# Side chains at a minibinder's interface with a Campylobacter DUF493 protein

The surface covered by the binder was mostly β-sheet, with a helix and some loops at its margins. It belonged to a DUF493 domain-containing protein from Campylobacter and presented aromatic and aliphatic side chains bordered by lysines. All structures and binding outcomes described here were computed, and none was checked by experiment.

Target sequence: MANISGASCEKATIEYPLLWEYKAVLQNEVSAKEKIENLLKNENFKIEFSKFSKGGKFISFKIRVFVRDEKHKNAIFELLAKISKIVL

Starting binder sequence: MSEEQREFLSFIDEKLEYKLKKGKLSAAKVEFIREVVRNNVEEMLYKDPDKVEPLFFILFDDSEDMDEEEERYKSILKQWVEFIKKRAAQ

Folding the sequences together gives this model.
Amino acid sequence: MANISGASCEKATIEYPLLWEYKAVLQNEVSAKEKIENLLKNENFKIEFSKFSKGGKFISFKIRVFVRDEKHKNAIFELLAKISKIVL
Amino acid sequence: MSEEQREFLSFIDEKLEYKLKKGKLSAAKVEFIREVVRNNVEEMLYKDPDKVEPLFFILFDDSEDMDEEEERYKSILKQWVEFIKKRAAQ
């Protein structure tokens, strides 16, 4: 992106709907994946185990959700954040 | 904004820009992550230090980044963890 001549030219444009990928880190426990699945049961999603942290304290997942608009994307983020150490 | 917050955000932004230049993250994703970190920096540094480790875990999950910046990452993480522990003891 070159230097801009108008406001907000650097913002990425997202065309909805799309499959948006969240990365969530949870405390490592047997129920971690199930908690996400129950939370998103009414959504069109896929979940994939990603990694354990060094020492096994945390577990991470890649969560792909079909989001219809920005409000929906942000709502899913907030839902995941309630049970996660961090969501990106 | 405190000096610690500015330093933390600057470090994160540097890593995000690196990932953007390498094609590892889209511009939309970088902006999303930048907003998440900015909105949570006070909590990470002063209220819930347990969030710092998982954030670094997810950001440095890429082996390429770990290989080239491991010593810098370890040093910065150690400093932030020690800072957070000292504040929690007060």

The 90-residue binder laid its second helix against target Trp20, Phe77 and Leu88, and its third across the strands around target Val25 and Phe58. Each variant was made from, and compared with, the best design so far, called the reference.

## The contact faces of helices 2 and 3

The first variant combined A28Y with F57Y and was predicted to bind far more weakly. Binder Ala28 had rested against target Ile14 and Trp20, and tyrosine extended that contact to Ala12 and Thr13. Binder Tyr57 formed hydrogen bonds to the target backbone at Lys51 and Phe52 but lost the phenylalanine's contact with Val25. New hydrogen bonds may not have compensated for disturbed nonpolar packing, although the two changes could not be judged separately.

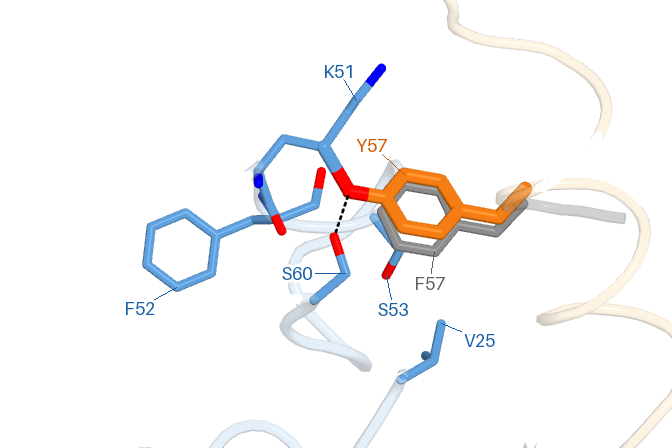
F57Y beside target Val25, Lys51, Phe52, Ser53 and Ser60, with the old side chain in gray, the new one in orange and target residues in blue. Each close-up shows one of several predicted models, with close polar atoms joined by dashes; some don't hold up in repeat predictions, and the text doesn't count them.

E31D was superior by the score and became the reference. In helix 2, Glu31 had made no lasting contact, whereas aspartate lay against target Lys11 and hydrogen-bonded to the backbone of Ala12. Binder Phe32 also gained contact with target Tyr22. Since the charge was unchanged, the shorter side chain may simply have fitted better beside this loop.

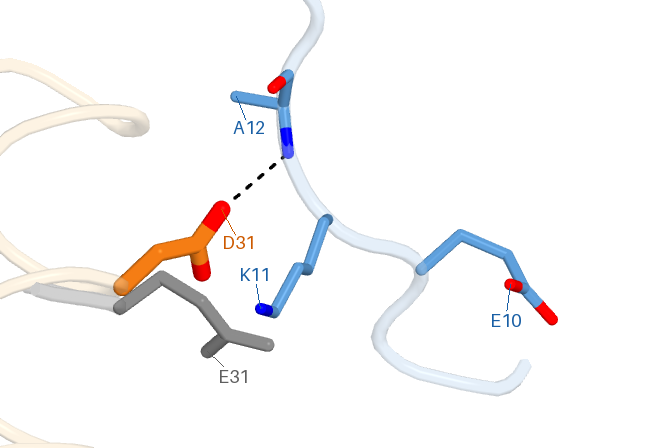
E31D beside target Glu10, Lys11 and Ala12.

With V36M, predicted binding was much weaker. Binder Val36 had touched target Phe77 and Leu88, and methionine kept both while reaching Ile86. However, binder Asp31 lost its packing against target Lys11, and binder Phe32 parted from target Tyr22. The longer side chain may have unsettled helix 2.

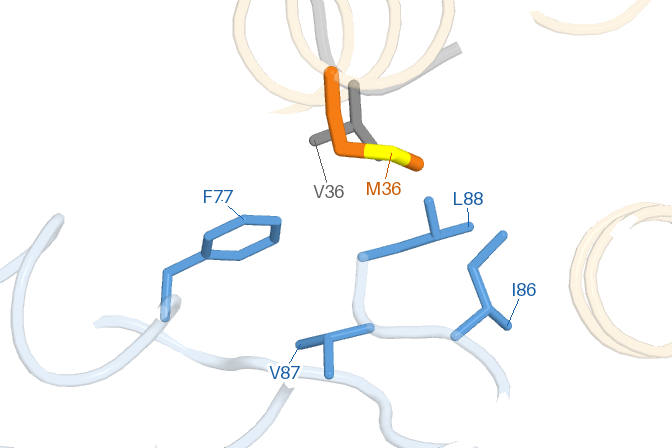
V36M with target Phe77, Ile86, Val87 and Leu88.

The pair K29V and E35D was far inferior by the score. In the reference, binder Lys29 lay along target Trp20 and hydrogen-bonded to the backbone of Glu21 and Leu88, while binder Glu35 formed a salt bridge with target Lys11. The variant could not be placed reliably on the target, so its contacts were unknown. Valine lacks lysine's amino group and aspartate has less reach than glutamate, so either could have contributed.

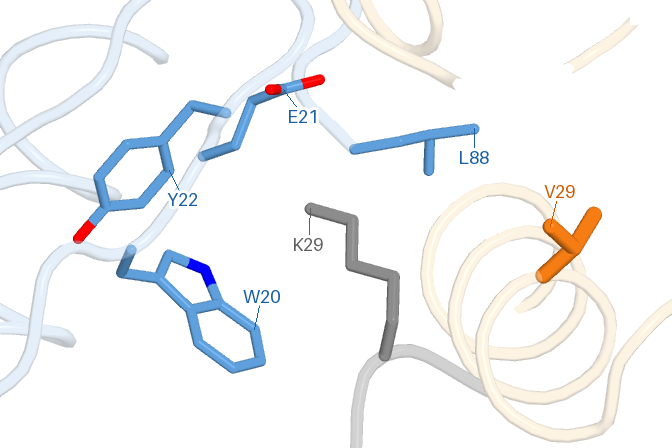
K29V overlaid on the reference pose, near target Trp20, Glu21, Tyr22 and Leu88.

## Around the target's C-terminal strand

Together, L59F and D61E were predicted to bind more weakly. Binder Leu59, in helix 3, had only grazed target Leu88, and phenylalanine found no consistent partner. At binder position 61, glutamate exchanged aspartate's contact with target Lys51 for a salt bridge to Lys23 and a hydrogen bond to Ser50. These contacts did not readily explain the decline.

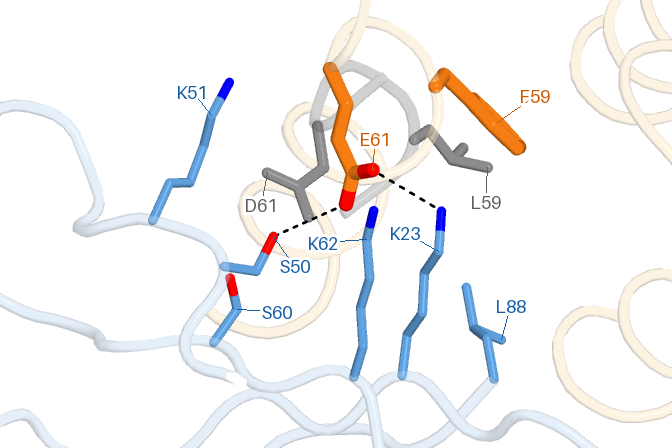
L59F and D61E among target Lys23, Ser50, Lys51, Ser60 and Leu88.

L55Y was inferior by the score. Binder Leu55 had touched target Ile86, and tyrosine touched both Ile86 and Leu88. A rigid ring with a polar hydroxyl probably suited this aliphatic patch less well than leucine did, despite covering more of it.

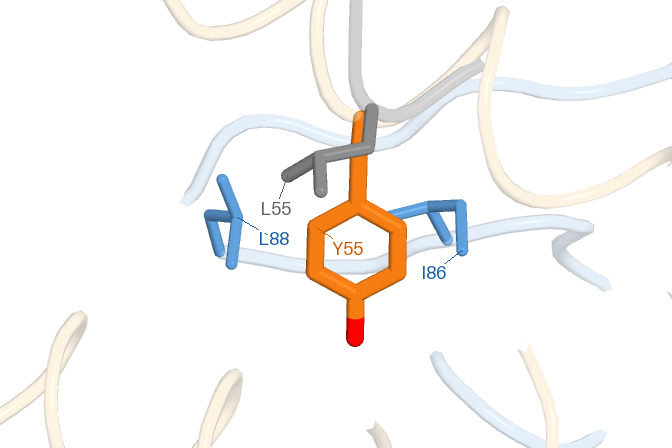
L55Y next to target Ile86 and Leu88.

The K29M variant was predicted to bind much more weakly. Methionine preserved the contact with target Trp20 but lost the hydrogen bonds to the backbone of Glu21 and Leu88. Because methionine resembles lysine's nonpolar stem without its charged tip, the comparison suggested that the tip supplied much of this position's value.

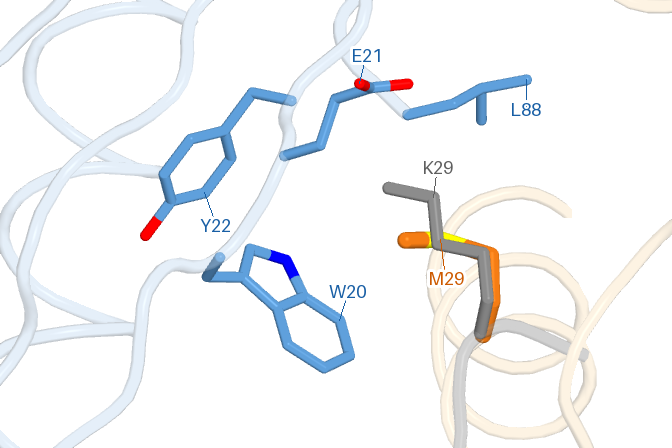
K29M with target Trp20, Glu21, Tyr22 and Leu88.

K29E, at the same position, was far inferior by the score. No dependable pose emerged to compare with lysine's. A carboxylate cannot donate hydrogen bonds to backbone oxygens and would tend to repel them, which was consistent with a need for a positively charged donor here.

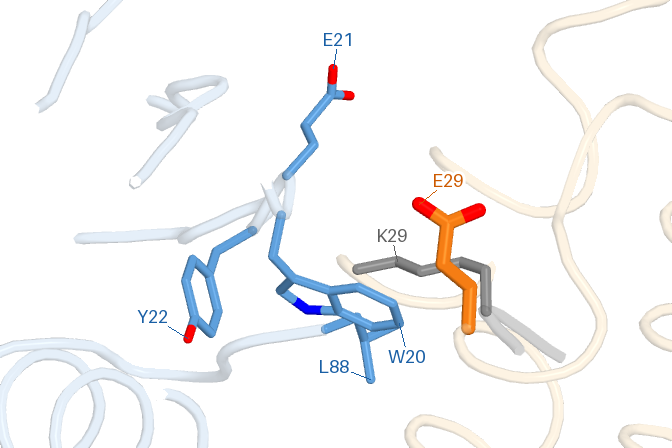
K29E superimposed on the reference pose, beside target Trp20, Glu21, Tyr22 and Leu88.

## The sheet beneath helix 3

D61E on its own was predicted to bind more tightly and joined E31D in the reference. Glutamate retained aspartate's contact with target Lys51 and added hydrogen bonds to Ser50 and Ser60, presumably because its extra methylene brought those hydroxyls within reach. This result pointed to L59F as the liability in the earlier pair.

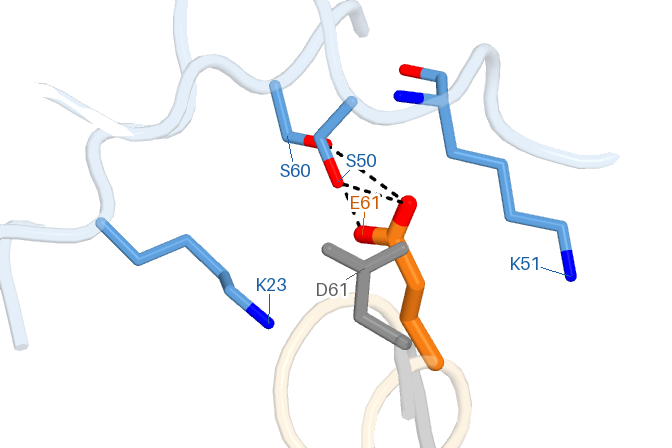
D61E near target Lys23, Ser50, Lys51 and Ser60.

The variant carrying E3K and P54A was superior by the score, and both changes were carried forward. Binder position 3, in helix 1, engaged the target with neither side chain. Binder Ala54 kept proline's contacts with target Val25 and Phe58 but gave up Lys85 and Ile86. Meanwhile, binder Asp48 gained a salt bridge to target Lys85, and binder Asp50 settled against target Phe58 and Lys85. Replacing proline may have let helix 3 sit more favorably, but neither change was tested alone.

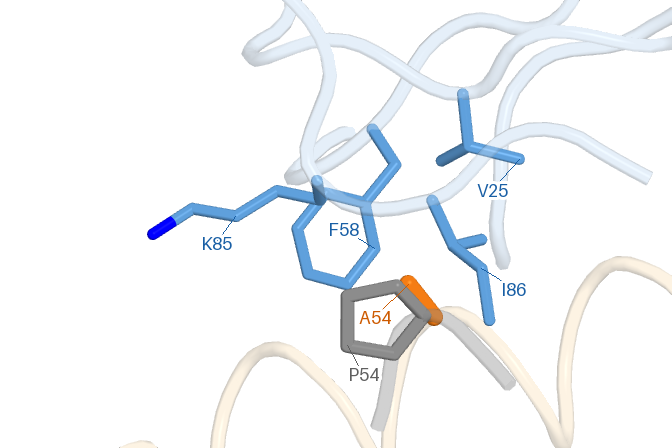
P54A with target Val25, Phe58, Lys85 and Ile86.

## The charged rim and the nonpolar center

D31S left the score about level, and the reference kept aspartate. Serine lost the contacts with target Lys11 and Ala12 at no evident cost. The earlier gain at this position may therefore have owed more to removing glutamate than to the contacts aspartate made.

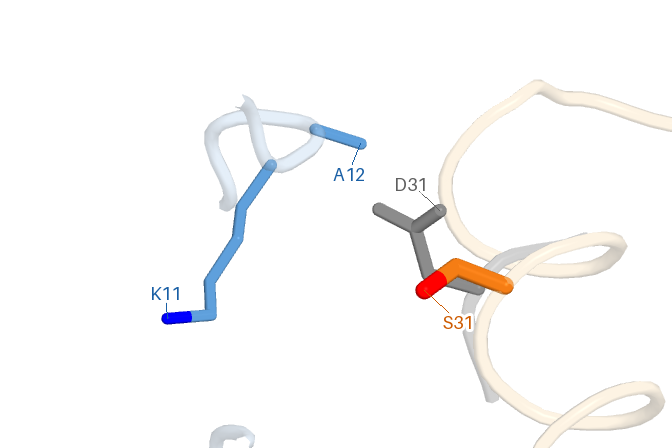
D31S beside target Lys11 and Ala12.

Combining D13L with L55D gave far weaker predicted binding. Binder position 13, in helix 1, stayed out of the interface. Binder Asp55 still touched target Ile86, as leucine had, but the binder shifted: its Ala28 left target Ile14 and Trp20, and its Lys29 also came off Trp20. The cost of placing a charge against a nonpolar patch was a plausible cause, though an effect of D13L could not be excluded.

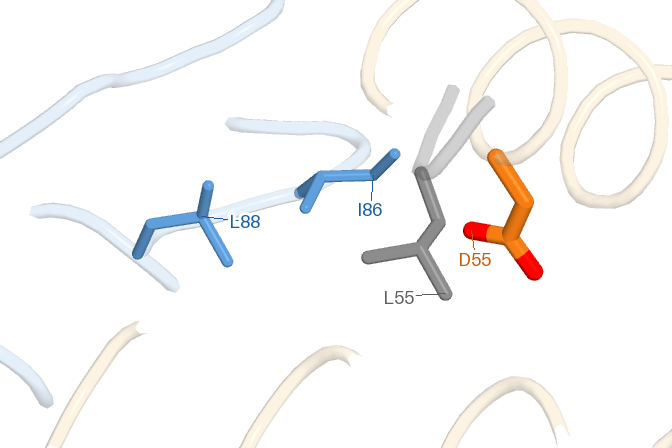
L55D next to target Ile86 and Leu88.

D48V was predicted to bind about as tightly as the reference and was not kept. This binder loop position lost its salt bridge to target Lys85, while binder Ala54 picked up contact with target Ile86. The bridge apparently contributed little, as is common for ion pairs that compete with water.

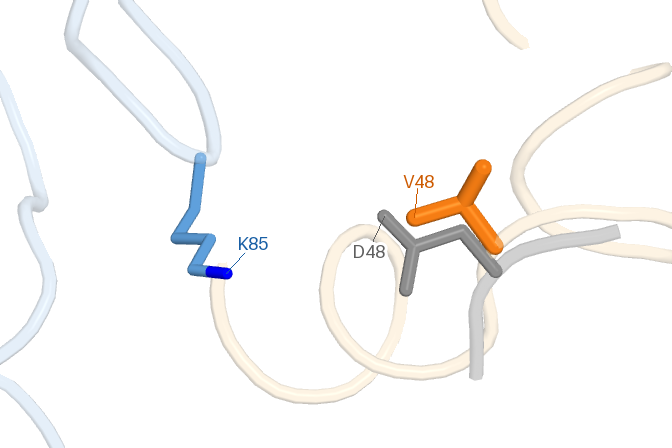
D48V and target Lys85.

A28W with F57V was far inferior by the score. Binder Trp28 touched target Ile14 and Trp20, just as alanine had. Binder Phe57 had spanned target Val25, Lys51, Phe52, Ser53, Phe58 and Ser60, whereas valine reached only Ser53. The pose moved, and binder Lys29 and Phe32 both lost contact with target Trp20. Crowding at one site, lost coverage at the other, or both could have been responsible.

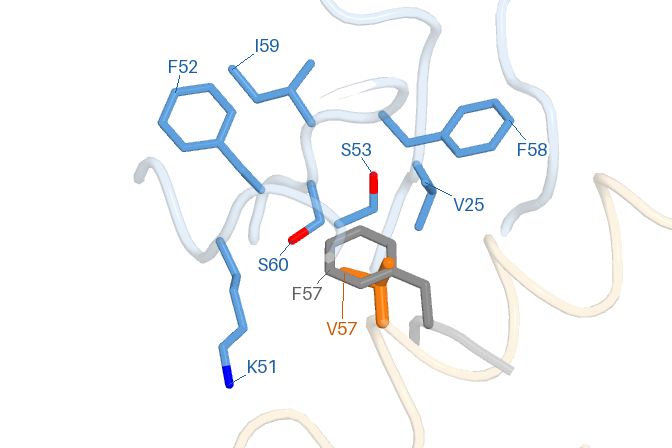
F57V among target Val25, Lys51, Phe52, Ser53, Phe58 and Ser60.

The variant with A28S and F32Q was predicted to bind more weakly. Binder Ser28 only brushed alanine's partners, target Ile14 and Trp20. Binder Phe32 had nestled among target Trp20, Tyr22, Phe77 and Leu88, but glutamine lost Tyr22 and scarcely reached the rest. Binder Lys29 also lost its hydrogen bond to target Leu88. The two polar replacements probably matched this hydrophobic surface poorly, though their shares were unresolved.

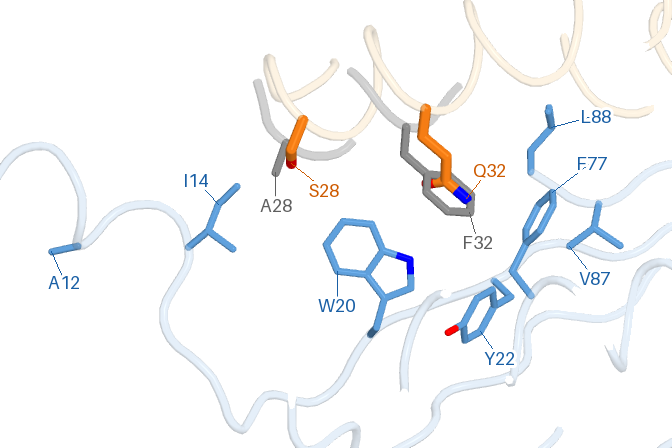
A28S and F32Q with target Ile14, Trp20, Tyr22, Phe77 and Leu88.

D48E made no appreciable difference by the score, so the reference stood. Glutamate kept the negative charge but not the salt bridge to target Lys85. As with valine, the result suggested that this bridge was dispensable.

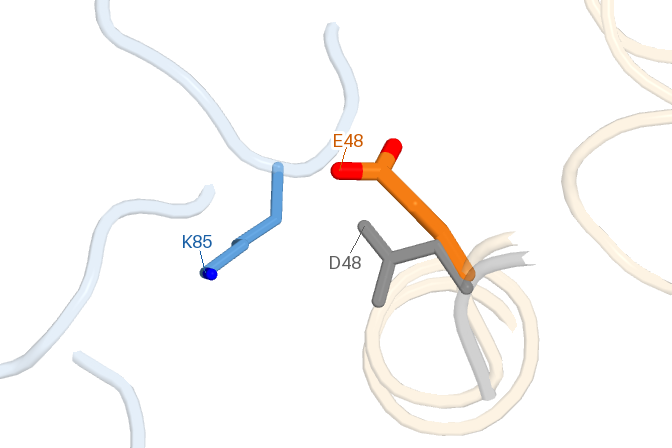
D48E and target Lys85.

## The interface as a whole

The best design carried E3K, E31D, P54A and D61E, and was predicted to bind far more tightly than the starting design.

Final binder sequence: MSKEQREFLSFIDEKLEYKLKKGKLSAAKVDFIREVVRNNVEEMLYKDPDKVEALFFILFEDSEDMDEEEERYKSILKQWVEFIKKRAAQ

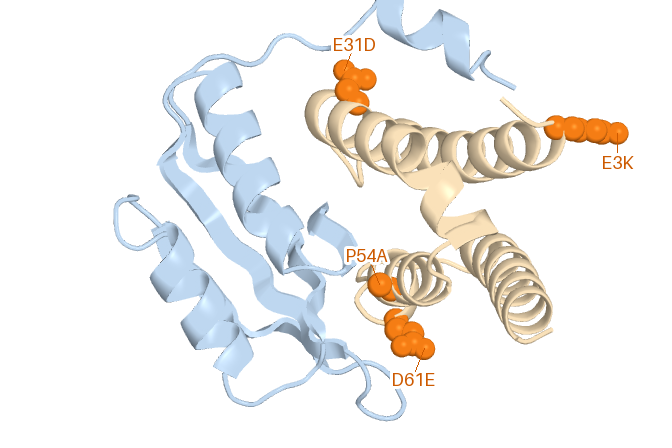
The final complex, with the target in pale blue, the binder in pale orange and side chains that differ from the start as orange spheres.

The final interface was modeled with confidence, although some polar contacts varied between models. Here binder Glu61 made backbone-mediated hydrogen bonds with target Lys51 and Lys54, while binder Asp62 engaged target Lys23, Ser50 and Ser60. The precise reason for the advantage of D61E therefore remained uncertain.

On binder helix 2, the predictions most clearly favored lysine at 29, with its stem against target Trp20 and its tip bonded to the target backbone. They also favored compact valine at 36 and a short residue, aspartate or serine, at 31. On helix 3 they favored leucine at 55 and glutamate at 61. Evidence from paired changes supported alanine at binder positions 28 and 54, and phenylalanine at 32 and 57 to cover the broad packing surfaces. Loop position 48 was tolerant.

The predictions disfavored replacing binder Lys29, lengthening Val36 to methionine, and putting tyrosine at 55. Less directly, they argued against large rings at 28 or 59, glutamine at 32, a charge at 55, and tyrosine or valine at 57. Across this surface, they rewarded side chains of suitable size and polarity more consistently than side chains that simply touched more of the target.